Design of a minibinder against an Obtectomera alcohol dehydrogenase

The starting design was a 72-residue minibinder, modelled with its first strand paired against a strand of the target, an alcohol dehydrogenase from Obtectomera. Its second strand and first helix lay against target helices on either side of that pairing. All structures and effects of sequence changes described here were computed, not measured.

Target sequence: MDINSMAVMEWTVKFYKYMSLANGGKGGTIINVSSIFGYRITPFIPYYHASKYAVLGFSKSMGHEKNFQKFGVRVVTLCPGLTHTNLTANPNAWEDLLDEFVEDLQSNYDWQDPSAIGDGTVEIFREGDSGSAWVVEGSRPAEKIKF

Starting design: MEDPNAPVDNPNEEDGVDRVLVLPMEDANGDVLVAVLDQDEPPTVEQVRRIAELAFEDADEAEEYIEELEAQ

Modelled complex:
Amino acid sequence: MDINSMAVMEWTVKFYKYMSLANGGKGGTIINVSSIFGYRITPFIPYYHASKYAVLGFSKSMGHEKNFQKFGVRVVTLCPGLTHTNLTANPNAWEDLLDEFVEDLQSNYDWQDPSAIGDGTVEIFREGDSGSAWVVEGSRPAEKIKF
Amino acid sequence: MEDPNAPVDNPNEEDGVDRVLVLPMEDANGDVLVAVLDQDEPPTVEQVRRIAELAFEDADEAEEYIEELEAQ
């Protein structure tokens, strides 16, 4: 399990407890960031898939309608597609698959700029029910993911 | 969404609370970034848009922006 997914979940629980009406908080919204690779599979990045699947499952459970009704904290998941960032400028893959992964990334995805994430997050904050997950891909409007 | 200073409406507004936005995410070095806006007013469209965009561009800029908002 990637250490970074564990840190995300630990921080989320910490802020959730702070915000919770049960603990004297004011309620609010948490938007956790997974990825399209949190529910789609490639052969190149098994640890990244595992960590983003974990964030997605954790966030859906924490944001479950019953929890929102009790504690007043909406939890929604943002799943970005390929976005031009410093992270995606230096991709990595397991085994000897990096060249194939780079070719796949360049050929099969609609890349977007971070401004698309900003716009999509506004839509998600506006529209997202607690426990829902939304994809923002190809600079298109945020779209609720159907599982 | 023409007015960047308008509050962002959300489907839970009648339950009364949309004051804190937390985006736990990774920065370019793999460090966990948590962007938290804690204010008494609902966040504006520009606040939500900028925090999310900056969090993907540069974690330090996201933190600086939030600090500026909270100092107001």

The binder's Val20 and Val22 made backbone hydrogen bonds with the target's Thr29 and Ile31. Its second strand covered target Trp11 and Phe15, while its first helix ran from target Pro114 to Phe125. Each step below made two swaps in the working design, the best binder up to that point.

Step 1 made E13F and P24I, and the variant won on predicted affinity against the starting design. In a binder loop, Glu13 had held no steady contact, whereas Phe13 lay against target Gly28 and Phe68. In the first strand, Pro24 had touched target Val8 and Asn32. Ile24 packed against target Val8, Trp11, Thr12 and Ile30 and formed backbone hydrogen bonds with Ile31 and Val33. Proline has no amide hydrogen to donate, so replacing it plausibly extended the strand pairing, though either swap could explain the gain. Both were carried forward.

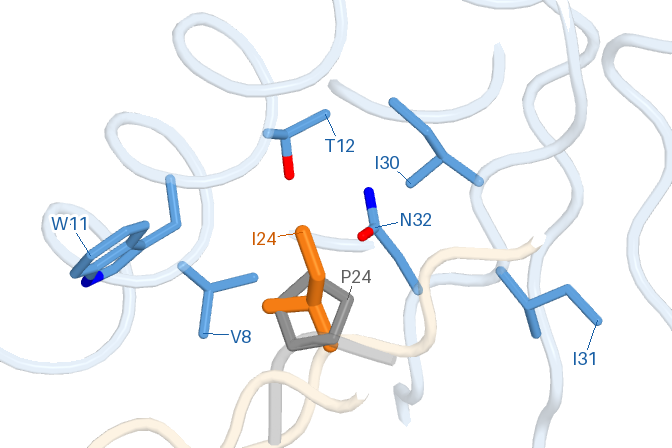
P24I beside target Val8, Trp11, Thr12 and Ile30, with the old side chain gray, the new one orange and target residues blue. Dashes in these pictures mark polar contacts in a single prediction; a bond that most other predictions lack is treated as absent in the text.

Step 2, L23E with A59S, was a predicted regression from the working design. The binder's Leu23 had packed against target Ile31, which Glu23 only grazed, and a charged group is probably a poor neighbour for that nonpolar side chain. Ser59, in the second helix, lost alanine's faint contact with target Leu87.

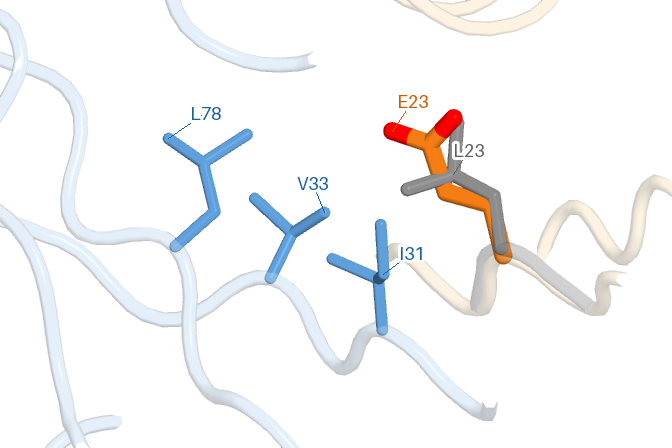
L23E near target Ile31, Val33 and Leu78.

With N12H and D27E in step 3, computed affinity seemed unchanged. The binder's His12 kept asparagine's contact with target Phe68, reached Arg74 and hydrogen-bonded to Asp129, while Glu27 lost a marginal contact with target Leu87. The added loop contacts brought no evident benefit, and neither swap was kept.

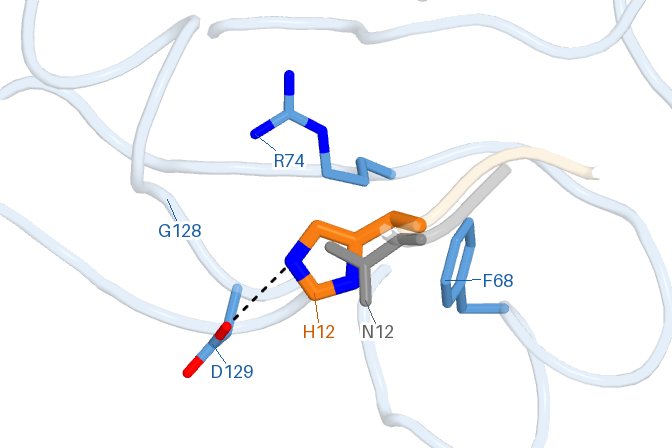
N12H among target Phe68, Arg74, Gly128 and Asp129.

Once D38K and F56V were introduced in step 4, the binder was predicted to be neither tighter nor weaker. Lys38 gave up aspartate's hydrogen bond to target Tyr18 and salt bridge with Lys26. In the first helix, Phe56 had reached target Val33, Leu78, Pro80 and Ile117, while the smaller Val56 met only Pro114 and Ile117. The contacts do not explain why these losses were tolerated.

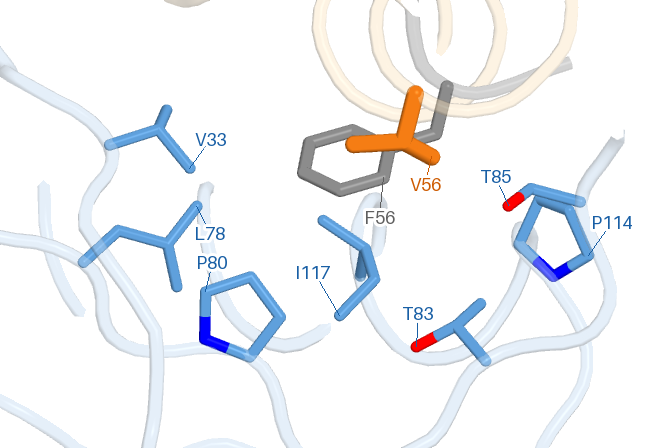
F56V near target Val33, Leu78, Pro80, Pro114 and Ile117.

In step 5, the F13Q and D18E variant tied on predicted affinity. The binder's Gln13 barely reached target Phe68, and Glu18 lost aspartate's hydrogen bond to target Thr29 and salt bridge with Arg74. These loop contacts therefore appeared dispensable, which hinted that Ile24 had mattered more than Phe13 in step 1.

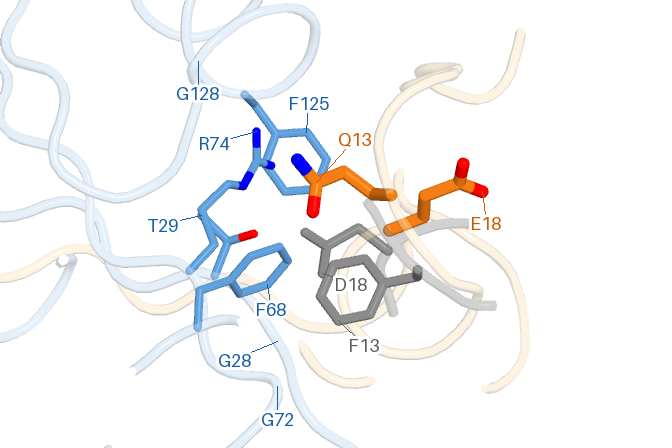
D18E and F13Q near target Gly28, Thr29, Phe68, Arg74 and Phe125.

Step 6 brought D27L and R49M, with no predicted change from the working design. The binder's Leu27 found no steady partner. Met49, in the first helix, still lay against target Gly118 but could not keep arginine's salt bridge with Asp119, a charge pair that seemingly added little.

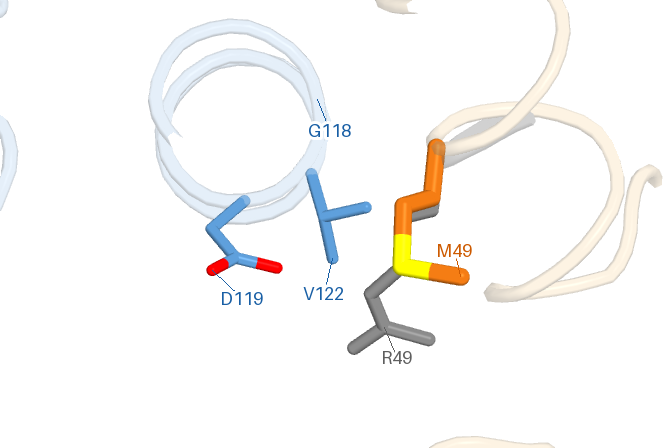
R49M beside target Gly118, Asp119 and Val122.

For E2Q and E26H in step 7, modelled affinity appeared the same. Near the binder's N-terminus, Gln2 replaced a salt bridge to target Arg126 with a hydrogen bond. At the end of the first strand, His26 lost glutamate's hydrogen bond to target Asn4 and salt bridge with Lys52, but packed against Asn4 and Val8, perhaps in compensation.

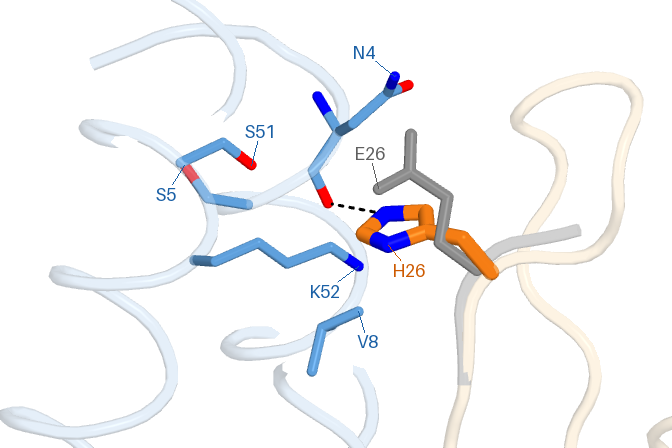
E26H near target Asn4, Val8 and Lys52.

After V22K and E57Q in step 8, the binder was expected to bind more weakly. Lys22 preserved the strand's backbone bonds and its contacts with target Phe15 and Met19, but lost valine's packing against Ile30. Gln57 touched target Pro114 just as glutamate had. The likelier cause was a charge placed in a hydrophobic patch, where a branched, strand-favoring valine had fitted.

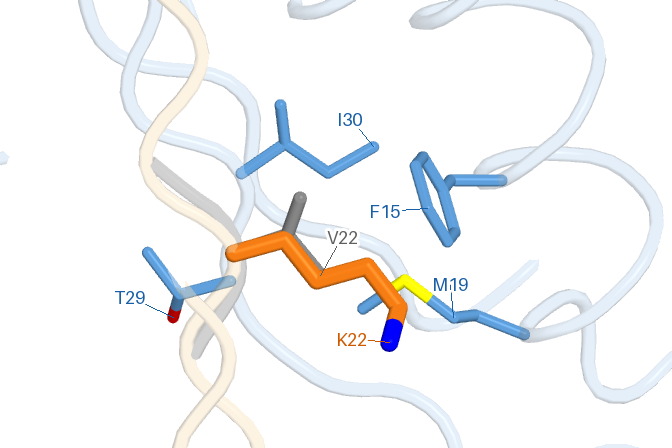
V22K against target Phe15, Met19, Thr29 and Ile30.

Step 9 tried L23V and Q39E, and the variant lost on predicted affinity. The binder's Val23 only brushed target Ile31 and Val33, while loop position 39 stayed barely in touch with target Lys26. Together with step 2, this suggested that position 23 needed leucine's reach as well as its nonpolar character.

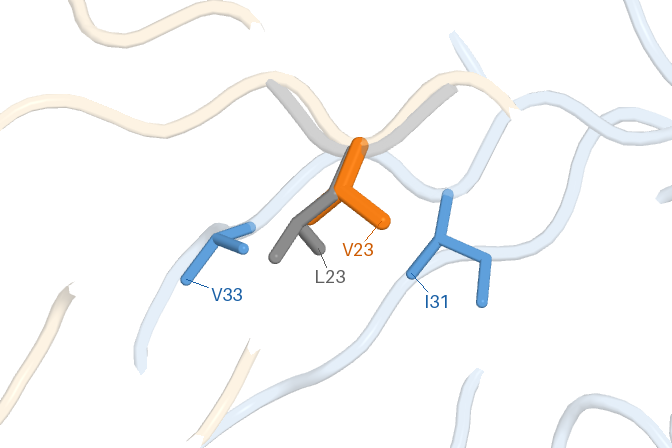
L23V beside target Ile31 and Val33.

Step 10, V20I with I24V, registered as no change in predicted binding. The binder's Ile20 kept target Met19 and added Lys26. Val24 still touched target Val8 but lost Trp11, Thr12 and Ile30. Its two backbone hydrogen bonds survived, so strand pairing may have counted for more here than side-chain bulk.

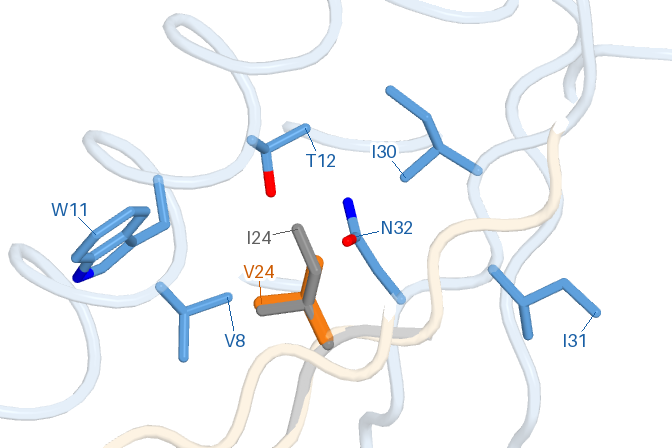
I24V among target Val8, Trp11, Thr12 and Ile30.

With F13M and V45A in step 11, computed affinity again seemed level. The binder's Met13 covered target Gly28 and Phe68 as phenylalanine had. Ala45, in the first helix, nearly lost valine's contact with target Val122. Neither the aromatic ring nor the larger helix side chain appeared essential.

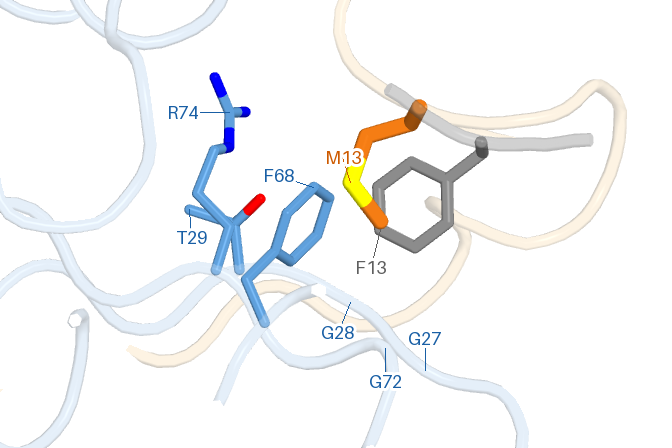
F13M near target Gly28, Phe68 and Arg74.

Once I24V was paired with V36L in step 12, the modelled binder was neither tighter nor weaker. Val24 shed the same packing as before and again kept its backbone bonds. In the second strand, Leu36 rested on target Phe15 just as valine had, with no new partner for its extra carbon.

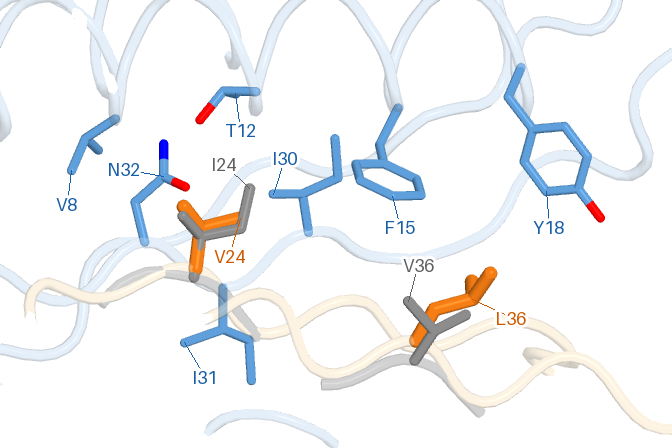
I24V and V36L near target Val8, Thr12, Phe15, Tyr18 and Ile30.

In step 13, the E26Y and V48L variant fell behind the working design on predicted affinity. The binder's Tyr26 traded glutamate's polar bonds for packing against target Asn4, Val8 and Lys52. Leu48, in the first helix, kept valine's contacts with target Thr121, Val122 and Phe125. Since His26 had lost the same polar bonds without penalty, added bulk at either site was a plausible cause.

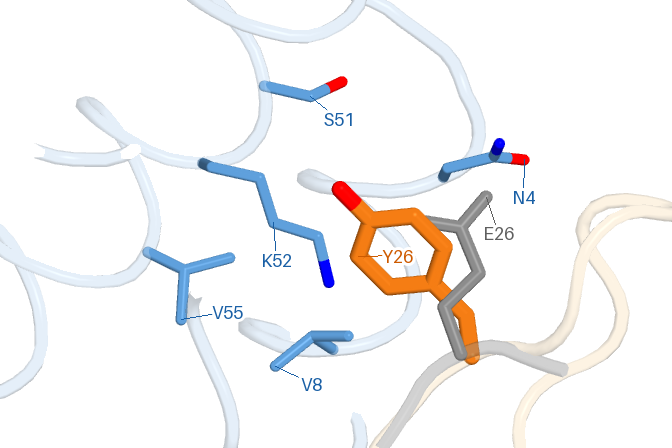
E26Y near target Asn4, Val8 and Lys52.

Step 14 made D9E and N12L, which left predicted binding where it was. The binder's Glu9 lost a faint contact with target Arg126, and Leu12 loosened asparagine's contact with target Phe68. As in step 3, this loop seemed indifferent to side-chain chemistry.

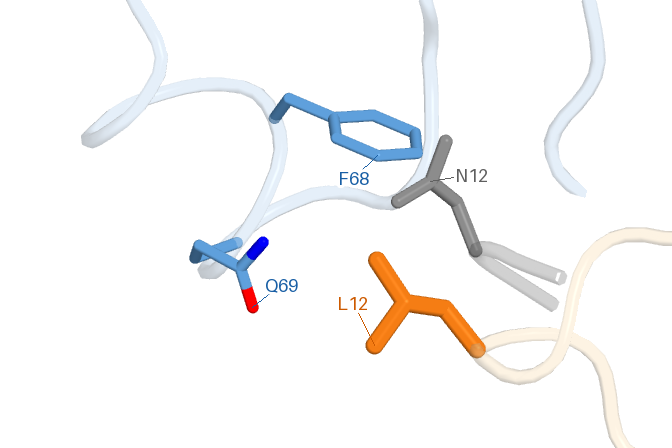
N12L near target Phe68 and Gln69, with the old binder laid onto the new pose.

For E26A and A52L in step 15, expected affinity was lower. The binder's Ala26 lost target Asn4 and the salt bridge, leaving a backbone hydrogen bond to Lys52. The binder's Leu52 added target Ile117 to alanine's contact with Thr121. Crowding beneath the helix, or the loss of Asn4 with nothing to replace it, could each have been responsible.

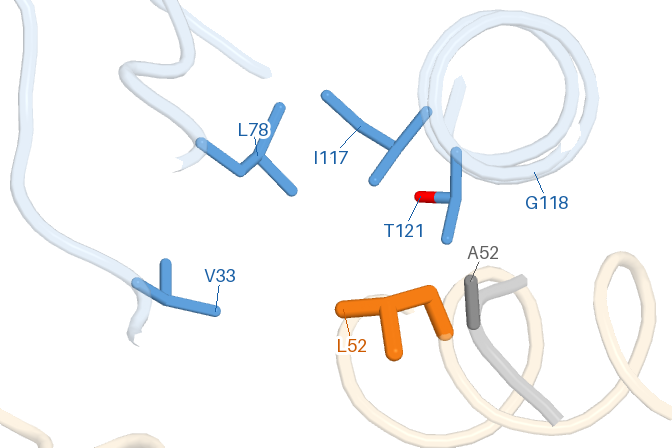
A52L near target Val33, Ile117, Gly118 and Thr121.

After V34P and E70R in step 16, the binder was predicted to bind about as well as before. Proline often disrupts strands, yet the binder's Pro34 kept valine's packing against target Trp11 and Phe15, presumably because its ring is also nonpolar. Position 70, in the second helix, had no steady target contact with either charge.

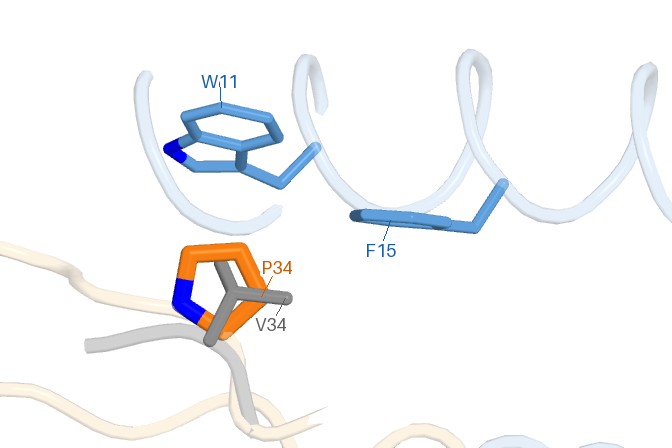
V34P against target Trp11 and Phe15.

Step 17 combined I24L and D38I, and the variant lost on computed affinity. The binder's Leu24 kept its backbone bonds and target Trp11 and Thr12, but exchanged Val8 and Ile30 for Phe15. Ile38 lost aspartate's bonds to target Tyr18 and Lys26. That loss had been tolerated in step 4, so suspicion fell on leucine, which lacks the beta branch shared by isoleucine and valine, although Ile38 could not be excluded.

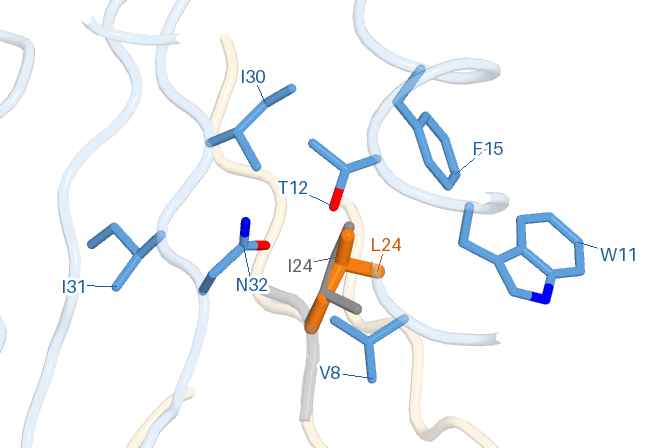
I24L among target Val8, Trp11, Thr12, Phe15 and Ile30.

Step 18, E57I with A62L, was a predicted improvement on the working design. At the end of the first helix, Ile57 packed against target Pro114 as glutamate had, and a nonpolar side chain may suit that ring better. Position 62, in the second helix, had no steady target contact before or after, so any effect was probably indirect. Elsewhere, the binder's Asn10, Asn12 and Asp18 gained hydrogen bonds while its first strand lost some packing. The contacts did not single out a cause, and both swaps were carried forward.

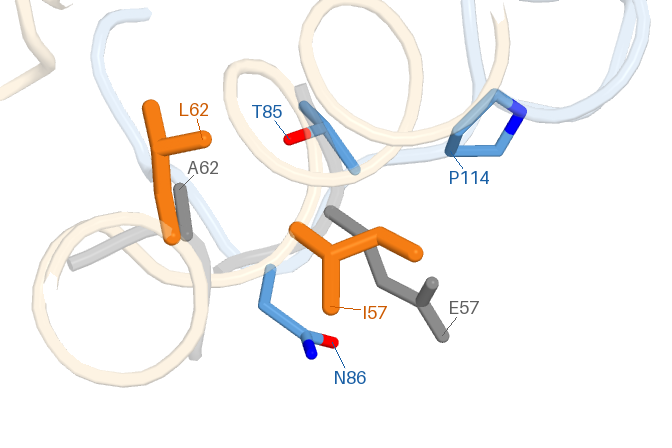
E57I and A62L with target Thr85, Asn86 and Pro114.

With L23N and E53G in step 19, predicted affinity was far lower than that of the new working design. The binder's Leu23, by then resting on target Val33, gave way to an asparagine that hydrogen-bonded to the backbone of target Ile31. Gly53 lost glutamate's packing against target Pro114 and Ser115, and glycine also tends to destabilize helices. Strand and helix may both have suffered.

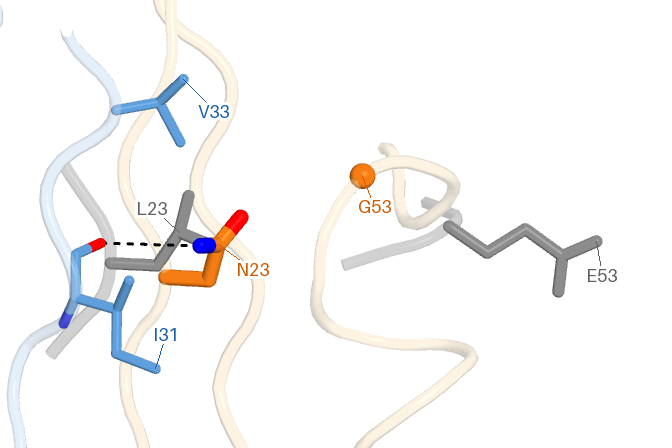
E53G and L23N with target Ile31 and Val33, the old binder laid onto the new pose.

The best design overall came from step 18 and carried E13F, P24I, E57I and A62L. It was predicted to bind far better than the starting design, with a confidently modelled interface.

Final design: MEDPNAPVDNPNFEDGVDRVLVLIMEDANGDVLVAVLDQDEPPTVEQVRRIAELAFIDADELEEYIEELEAQ

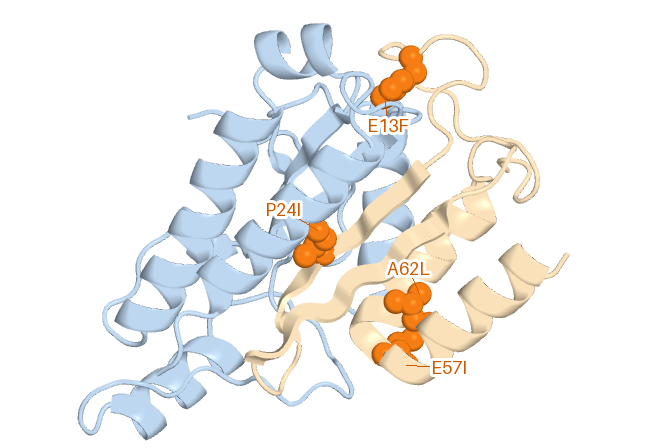
The final complex, with the target pale blue, the binder pale orange and side chains that differ from the start as orange spheres.

The predictions favored a binder whose positions 20 to 24 paired with the target strand from Thr29 to Val33 and carried nonpolar side chains. That meant valine at binder position 22, against target Phe15, Met19 and Ile30, leucine at 23, and isoleucine or valine at 24, where the backbone could hydrogen-bond. Nonpolar residues at binder positions 34 and 36 covered target Trp11 and Phe15. In the first helix, the favored set was Val48 and Ala52 against target Thr121, with Glu53 and Ile57 against target Pro114. The binder's N-terminal loop and the salt bridges tested were more forgiving.

The predictions argued against a charge at binder position 22, any shorter or polar replacement for Leu23, proline or leucine at 24, tyrosine or alanine at 26, added bulk at 48 or 52, and glycine at 53. Because swaps always came in pairs, these remain inferences, with the strongest case at position 23, where all three replacements accompanied weaker predicted binding.